User: The target is a PAAR domain-containing protein from Burkholderia.

Target sequence: MTRSLIVLGNTSTHGGAVQTATTGLMVNGIPVAGHGDILQCPMHGPVALQASGSGMQSNGKAPIRDGDTAACGATLIASRSRVTWAG

Starting nanobody, numbered sequentially like the target: QVQLQESGGGLVQAGGSLRLSCAASGSTFNIYYMGWYRQAPGKEREFVAGIVGFTITDYADSVKGRFTISRDNDTVYLQMNSLKPEDTAVYYCAALKLRGGSYRNQKTYWGQGTQVTVSS

In silico complex, binder last:
Amino acid sequence: MTRSLIVLGNTSTHGGAVQTATTGLMVNGIPVAGHGDILQCPMHGPVALQASGSGMQSNGKAPIRDGDTAACGATLIASRSRVTWAG
Amino acid sequence: QVQLQESGGGLVQAGGSLRLSCAASGSTFNIYYMGWYRQAPGKEREFVAGIVGFTITDYADSVKGRFTISRDNDTVYLQMNSLKPEDTAVYYCAALKLRGGSYRNQKTYWGQGTQVTVSS
């Protein structure tokens, strides 16, 4: 199970952004989201995230990984190779 | 079934303060998250402040240091200080309720909104 971790600001298949990231872990200086952290979904409002795995935890929270789903049906998307986008 | 009622909006001069309240009623057991959102004319609704449980708070960058969210039981508050004309919007309360102790079983509720107008 080698999936990238979801960090603050990552988006989903519904759009929006991960708003809280409370695991205490960092990837490239960006906080990693965990079980119970909030996705702000433009279609469904705030939803709590559920980690798919039961392994590693930090601060009592399992990290959210690329491909995990929110209750609204959104799939979380980790940032990849195209780090810059027109902005 | 949860109903949310916002109050405390109004007209205020720039630099002034307002305190918004949002009371949840109905089946309010297991409200996990409460938050404030706002929508200005011609713009999309945006996150302002949120509280997970009673202690974990987060804020939009544009309001950090000026706004404070707090929660007492099933009522959430937004203390808004140093208000700017750019804060003019309808402010909505949202609540996220968990069912059965699982994040897979959750429902989001919205209030009707309260107008905040900041004049220069």
């Amino acid at each position: 199970m080698t999936r990238s971790l979801i960090v603050l600001g990552n988006t989903s298949t519904h759009g929006g952004a991960v708003q809280t990231a409370t695991t205490g872990l960092m990837v490239n200086g960006i906080p990693v989201a965990g079980h119970g952290d909030i996705l702000q979904c433009p279609m469904h409002g705030p939803v709590a995230l559920q980690a798919s795995g039961s392994g590693m935890q930090s601060n009592g929270k399992a990290p959210i990984r690329d491909g995990d789903t929110a209750a609204c049906g959104a799939t979380l998307i980790a940032s990849r190779s195209r780090v810059t986008w027109a902005g | 079934q949860v109903q949310l009622q916002e109050s405390g909006g109004g007209l205020v001069q720039a630099g002034g303060s307002l305190r918004l309240s949002c009371a949840a009623s109905g089946s309010t057991f297991n409200i996990y998250y409460m938050g404030w959102y706002r929508q200005a004319p011609g713009k999309e609704r945006e996150f302002v402040a949120g509280i997970v449980g009673f202690t974990i708070t987060d804020y939009a960058d544009s309001v950090k240091g000026r706004f404070t969210i707090s929660r007492d039981n099933d009522t959430v508050y937004l203390q808004m200080n140093s208000l700017k004309p750019e804060d003019t919007a309808v402010y909505y309360c949202a609540a996220l309720k968990l069912r059965g102790g699982s994040y897979r079983n959750q429902k989001t509720y919205w209030g009707q909104g309260t107008q905040v107008t900041v004049s220069s």

Advisor: All structures and binding outcomes here come from computed predictions of the interface, not from measurements.

User: The first trial makes Y33L and Y103R in the nanobody. What do these tyrosines touch, and what happens?

Advisor: Y33 in CDR1 lies against target I38 and P46 and hydrogen-bonds to Q40, while Y103 in CDR3 covers target H35, G36 and A48. Predicted affinity falls sharply, and the variant cannot be placed reliably. Leucine lacks the hydroxyl and arginine brings charge to a small-residue patch, so either could be responsible. The starting design remains the template.

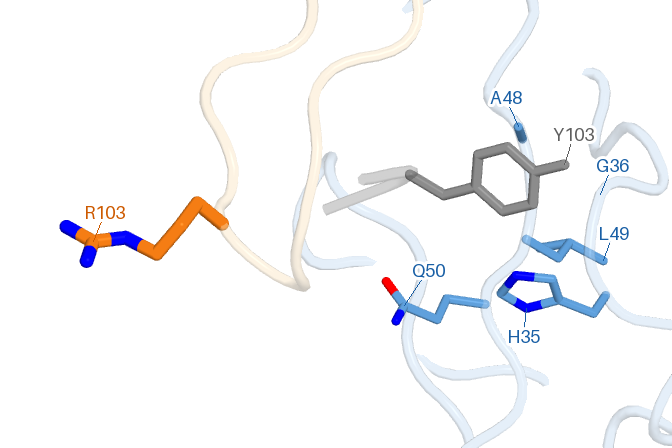
Y103R overlaid on the template's pose near target H35, G36 and A48, with the old side chain gray, the new one orange and target residues blue. Each close-up shows one of several predicted models, with close polar atoms joined by dashes; the text counts only contacts that most of the models share.

User: What about L96I with T108V?

Advisor: Both are in CDR3. L96 contacts target V47 and A48, and T108 rests on target P46 and hydrogen-bonds to its backbone. The model makes this variant much less likely to bind and finds no dependable pose. Valine has threonine's shape without its hydroxyl, so a lost hydrogen bond is one plausible cause. Neither mutation is kept.

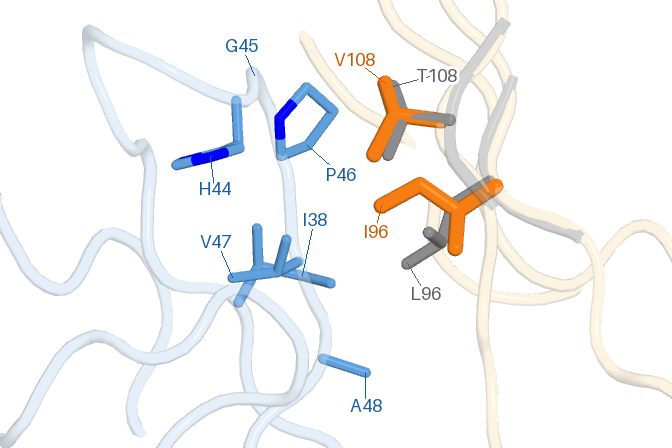
L96I and T108V overlaid on the template's pose beside target P46, V47 and A48.

User: Next come Y103L and Q106G.

Advisor: Y103 covers target H35, G36 and A48. Q106, also in CDR3, touches target V47, A48 and A71 and hydrogen-bonds to the A48 backbone. Predicted affinity drops steeply, leaving the binding position uncertain. Glycine removes that whole polar side chain and may loosen the loop, though leucine's share is unknown. The template stands.

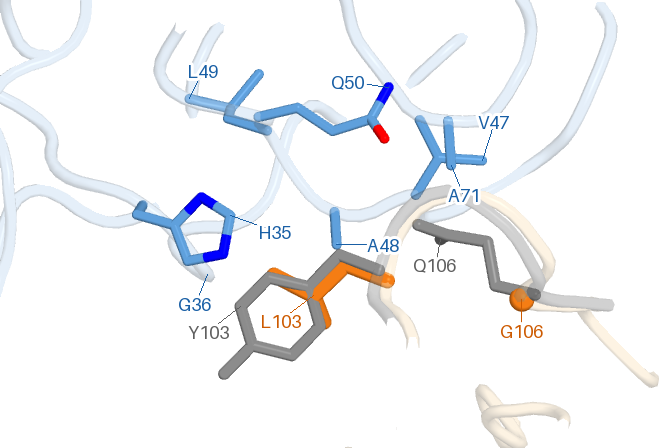
Y103L and Q106G near target H35, G36, A48 and A71.

User: How do Y33W and R104K fare?

Advisor: Y33 spans target I38, Q40 and P46, whereas R104 in CDR3 only grazes target Q50 and A71. Binding becomes far less likely by the model, with no settled pose. Lysine keeps the charge at a marginal contact, so suspicion falls on tryptophan, which is bulkier and cannot reproduce the hydroxyl's geometry. Both are discarded.

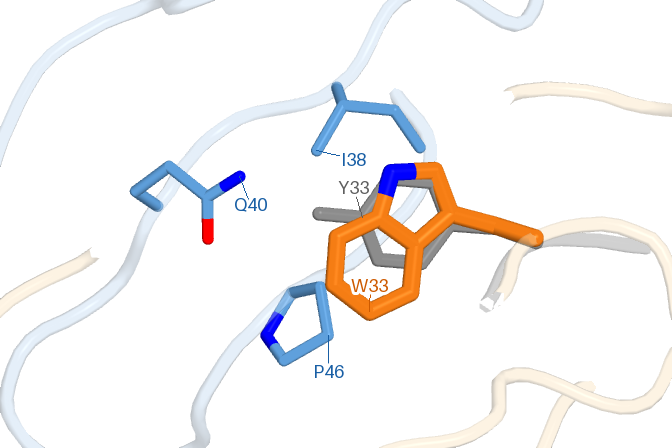
Y33W beside target I38, Q40 and P46.

User: And Y32D with L96M?

Advisor: Y32 in CDR1 lies over target G36 and A48 and hydrogen-bonds to the G36 backbone; L96 meets target V47 and A48. There is a large fall in predicted affinity, and no trustworthy complex emerges. Aspartate is probably too short and charged to replace the ring, and flexible methionine may contribute. The template is unchanged.

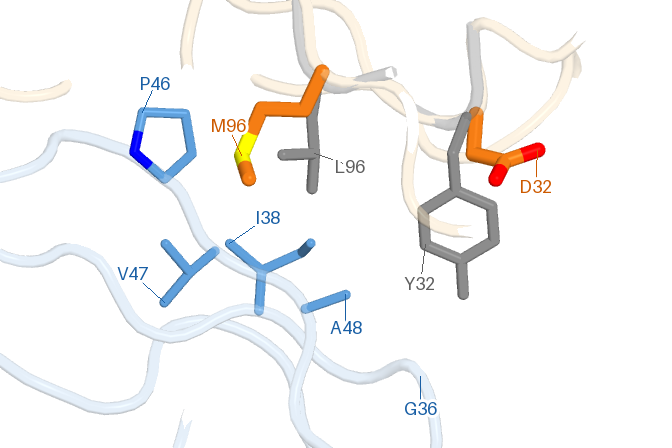
Y32D and L96M overlaid on the template's pose near target G36, V47 and A48.

User: What happens with G53D and L96I?

Advisor: G53 in CDR2 has no consistent target contact, and L96 touches target V47 and A48. Predicted affinity rises. I96 keeps those contacts and adds target P46, nanobody R104 gains a hydrogen bond to target T69, and D53 still makes no steady contact. Isoleucine's branching may suit this nonpolar stretch, although an indirect effect of D53 is possible. The result also points to T108V as the earlier problem. Both mutations enter the template.

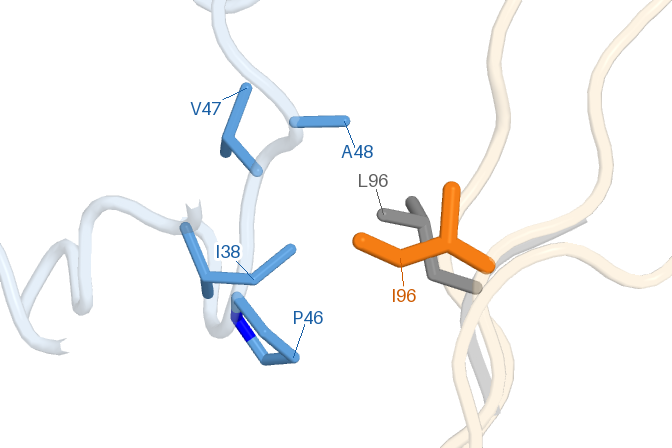
L96I against target P46, V47 and A48.

User: Now F54Y and D58P, both in CDR2.

Advisor: F54 makes no lasting target contact, while D58 hydrogen-bonds to target Q19 and touches T20. By the model, the variant is more likely to bind. P58 rests against Q19 and T20, and Y54 stays uninvolved. Since the Q19 hydrogen bond and the one from R104 to target T69 both disappear, the contacts do not readily explain the gain; proline may steady the backbone. Both are carried forward.

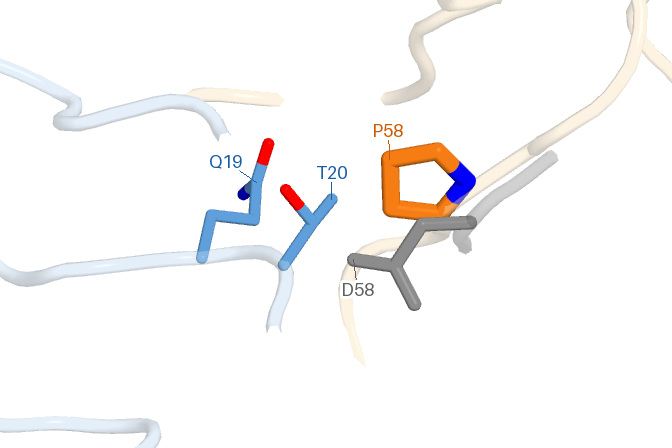
D58P beside target Q19 and T20.

User: What do S102T and Q106L do?

Advisor: S102 in CDR3 just brushes target Q50. Q106 contacts target V47, A48 and A71 and bonds to the A48 backbone. Predicted affinity falls a long way, and the pose becomes unreliable. Leucine cannot make that side-chain hydrogen bond, which seems more consequential than an extra methyl at the periphery. The template stays.

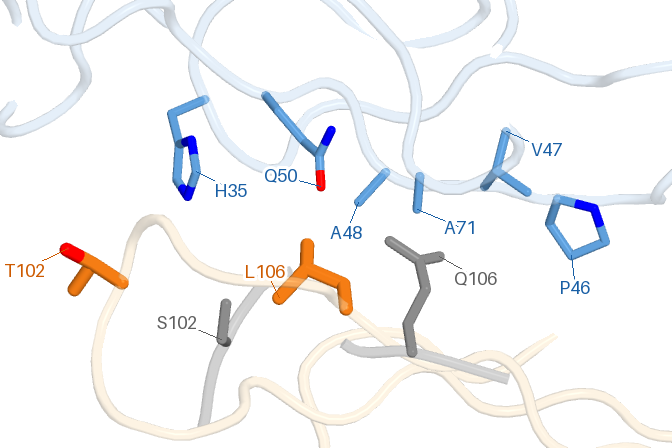
S102T and Q106L near target A48, Q50 and A71.

User: Suppose Q106L is paired with P58N.

Advisor: P58 sits against target Q19 and T20, and Q106 supplies the bond to target A48. This pair is also much less likely to bind, according to the model, which cannot settle on a placement. Q106L is common to both trials, strengthening the suspicion that the amide matters, though losing proline may add to the cost. Neither is adopted.

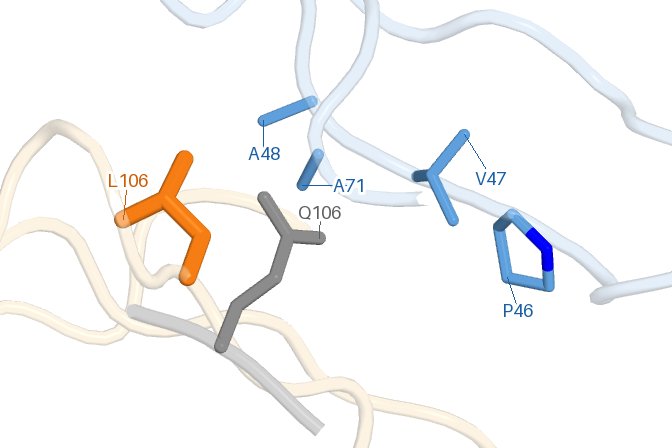
Q106L beside target V47, A48 and A71.

User: How about I56S and I96V?

Advisor: I56 in CDR2 touches target T22, and I96 spans target P46, V47 and A48. Predicted affinity falls. S56 only skims T22, and V96 retains just P46. Both side chains shrink, so the likely cause is thinner packing at either site or both. The template keeps its isoleucines.

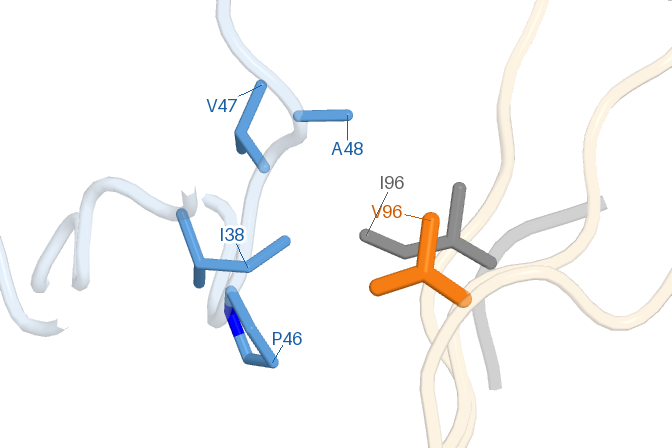
I96V near target P46, V47 and A48.

User: And I96V with P58D?

Advisor: P58 contacts target Q19 and T20, and I96 the target's P46 to A48 stretch. The model rates binding as far less likely. D58 recovers its hydrogen bond to Q19 but loses T20, and V96 again reaches only P46. Valine appears too short here, and the restored bond does not make up for the pair's losses. Both are dropped.

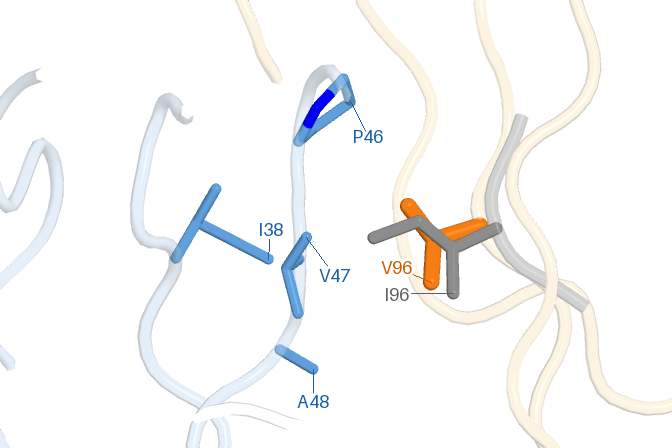
I96V alongside target I38, P46, V47 and A48.

User: Next are P58Q and Q106Y.

Advisor: P58 lies on target Q19 and T20; Q106 lies along target V47, A48 and A71 with its bond to the backbone. Predicted affinity plunges, and no convincing pose remains. Tyrosine can hydrogen-bond, but its long, rigid side chain probably puts the donor in a different place. The loss of proline may also count. The template holds.

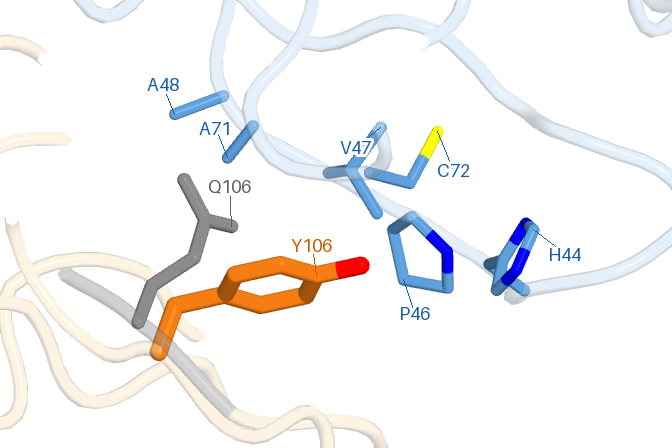
Q106Y near target V47, A48, A71 and C72.

User: What comes of Y32W with I96V?

Advisor: Y32 covers target G36 and A48, bonding to the G36 backbone, and I96 touches target P46, V47 and A48. The variant is much less likely to bind in the model, and its placement is unresolved. Other V96 variants retain a pose, which suggests that tryptophan adds trouble through its bulk or missing hydroxyl. Neither mutation stays.

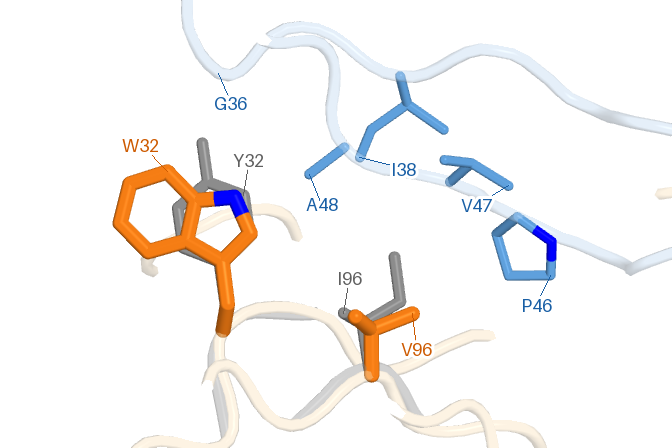
Y32W and I96V overlaid on the template's pose near target G36, P46 and A48.

User: Then I56T and Y103V?

Advisor: I56 touches target T22, and Y103 in this template spreads over target H35, G36, A48, L49 and Q50. Predicted affinity goes up. T56 reaches both T20 and T22, while V103 keeps H35, G36 and A48. Nanobody R104 gains a hydrogen bond to the target A51 backbone, and Y32 loses contact with A48. Threonine may suit the polar patch, and compact valine may let CDR3 resettle, but their effects cannot be separated. Both join the template.

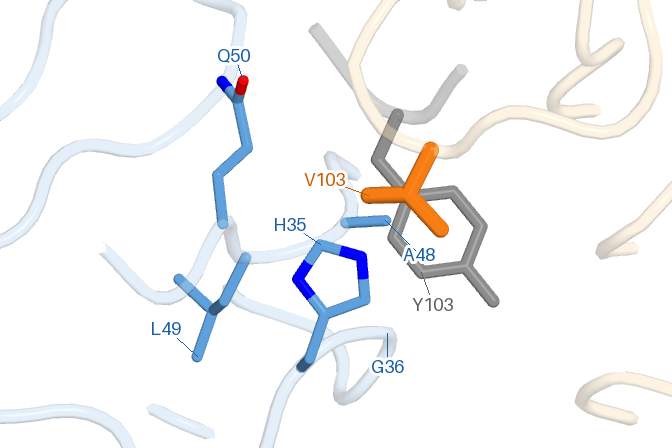
Y103V beside target H35, G36 and A48.

User: What about T56L and R104K?

Advisor: T56 contacts target T20 and T22. R104 now rests on target H35 and bonds to the A51 backbone. By the model, binding becomes less likely. L56 keeps only T20, and K104 touches Q50 instead of H35 and A51. New contacts from nanobody Y32 to A48 and V103 to Q50 do not compensate. Lysine may lack the reach of arginine's guanidinium, and leucine may fit less well. The template is retained.

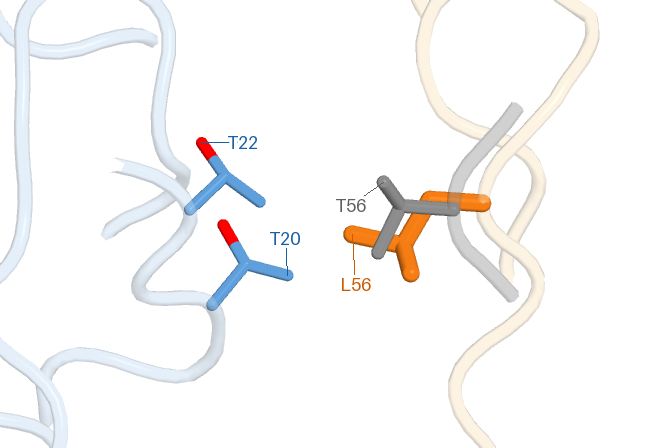
T56L beside target T20 and T22.

User: How does P58R with Q106F turn out?

Advisor: P58 meets target Q19 and T20, and Q106 touches target A48 and A71 while bonding to the A48 backbone. Predicted affinity falls heavily, with no credible pose. Phenylalanine offers bulk without a side-chain donor, consistent with the other replacements of Q106, though arginine could hurt too. Both are set aside.

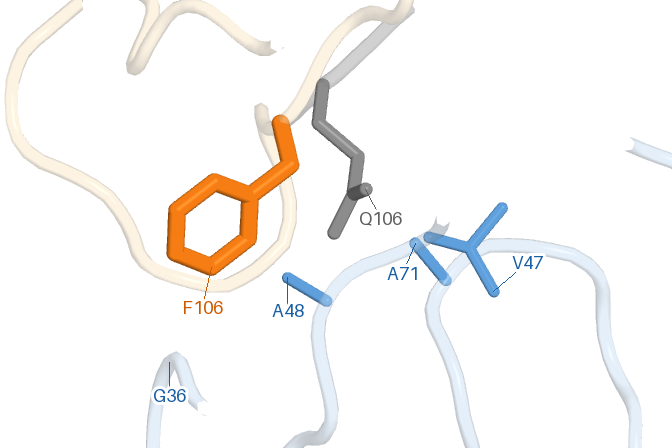
Q106F near target V47, A48 and A71.

User: And Y33E with I96T?

Advisor: Y33 contacts target I38 and P46 and bonds to Q40; I96 now touches target P46 and V47. The model finds binding far less likely and cannot position the nanobody with confidence. Both mutations put polar groups against nonpolar side chains, and glutamate also removes the ring, so either could explain it. The template does not change.

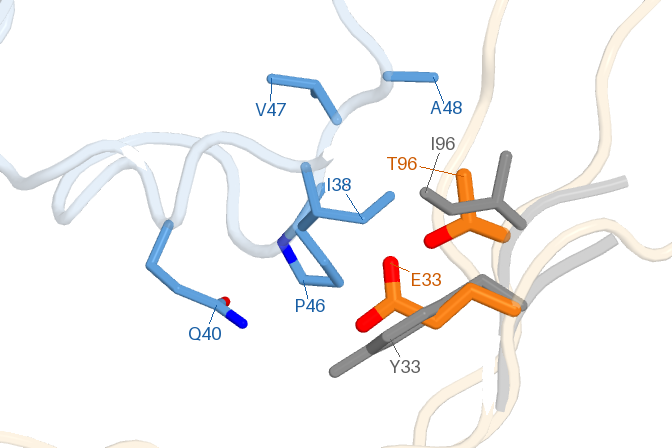
Y33E and I96T overlaid on the template's pose near target I38, Q40, P46 and V47.

User: What happens with T56I and T108Q?

Advisor: T56 touches target T20 and T22, and T108 rests on target P46 and bonds to its backbone. Predicted affinity declines. I56 keeps both threonine contacts. Q108 hydrogen-bonds to the backbones of target H44 and P46 but no longer nestles against P46, while nanobody A94 loses P46 and W110 loses G45. The longer side chain may push this region apart, although T56I could share the cost. Neither is kept.

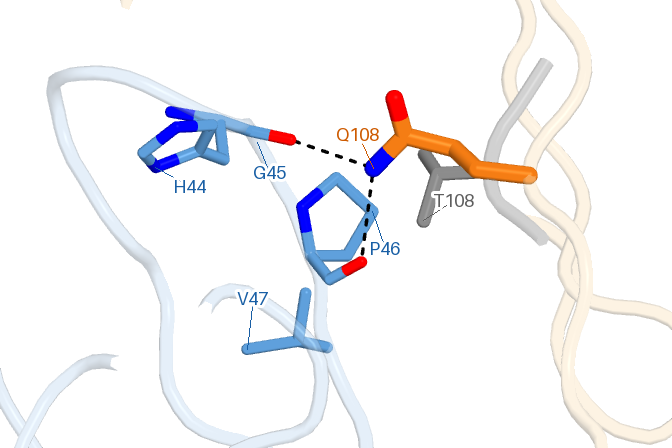
T108Q beside target H44, G45 and P46.

User: Which design is best overall?

Advisor: It is the template carrying G53D, F54Y, I56T, D58P, L96I and Y103V. Its predicted affinity is far above that of the starting design, and its modelled interface is moderately confident.

Final sequence: QVQLQESGGGLVQAGGSLRLSCAASGSTFNIYYMGWYRQAPGKEREFVAGIVDYTTTPYADSVKGRFTISRDNDTVYLQMNSLKPEDTAVYYCAAIKLRGGSVRNQKTYWGQGTQVTVSS

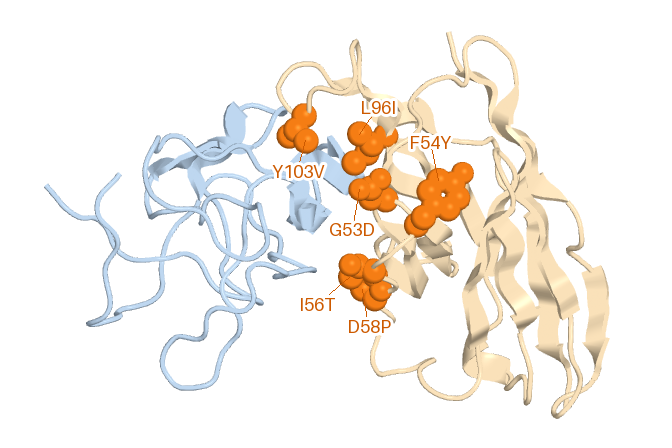
The final complex, with the target pale blue, the nanobody pale orange and side chains differing from the start as orange spheres.

User: What does this target want from a binder?

Advisor: The predictions favor close packing around target P46, together with well-placed hydrogen bonds. Nanobody Y33, Y37, A94, I96, T108 and W110 surround that proline, and position 96 appears to need a nonpolar side chain larger than valine, with isoleucine preferred. Nanobody Y33 and Y37 also bond to target Q40, with F47 and V52 covering Q40 and I38 respectively.

Exposed target backbone seems to call for polar groups of the proper reach: nanobody Y32 for G36, T108 for P46, Q106 for A48 and R104 for A51. At the edges, the predictions favor compact residues, with V103 over target H35, G36 and A48, and T56 and P58 along Q19, T20 and T22.

They argue against replacing Y32, Y33 or Q106, shortening I96, or making T108 longer or nonpolar. An extra hydrogen bond need not help when packing is lost. Because every trial changes two residues, these preferences for individual positions remain inferences.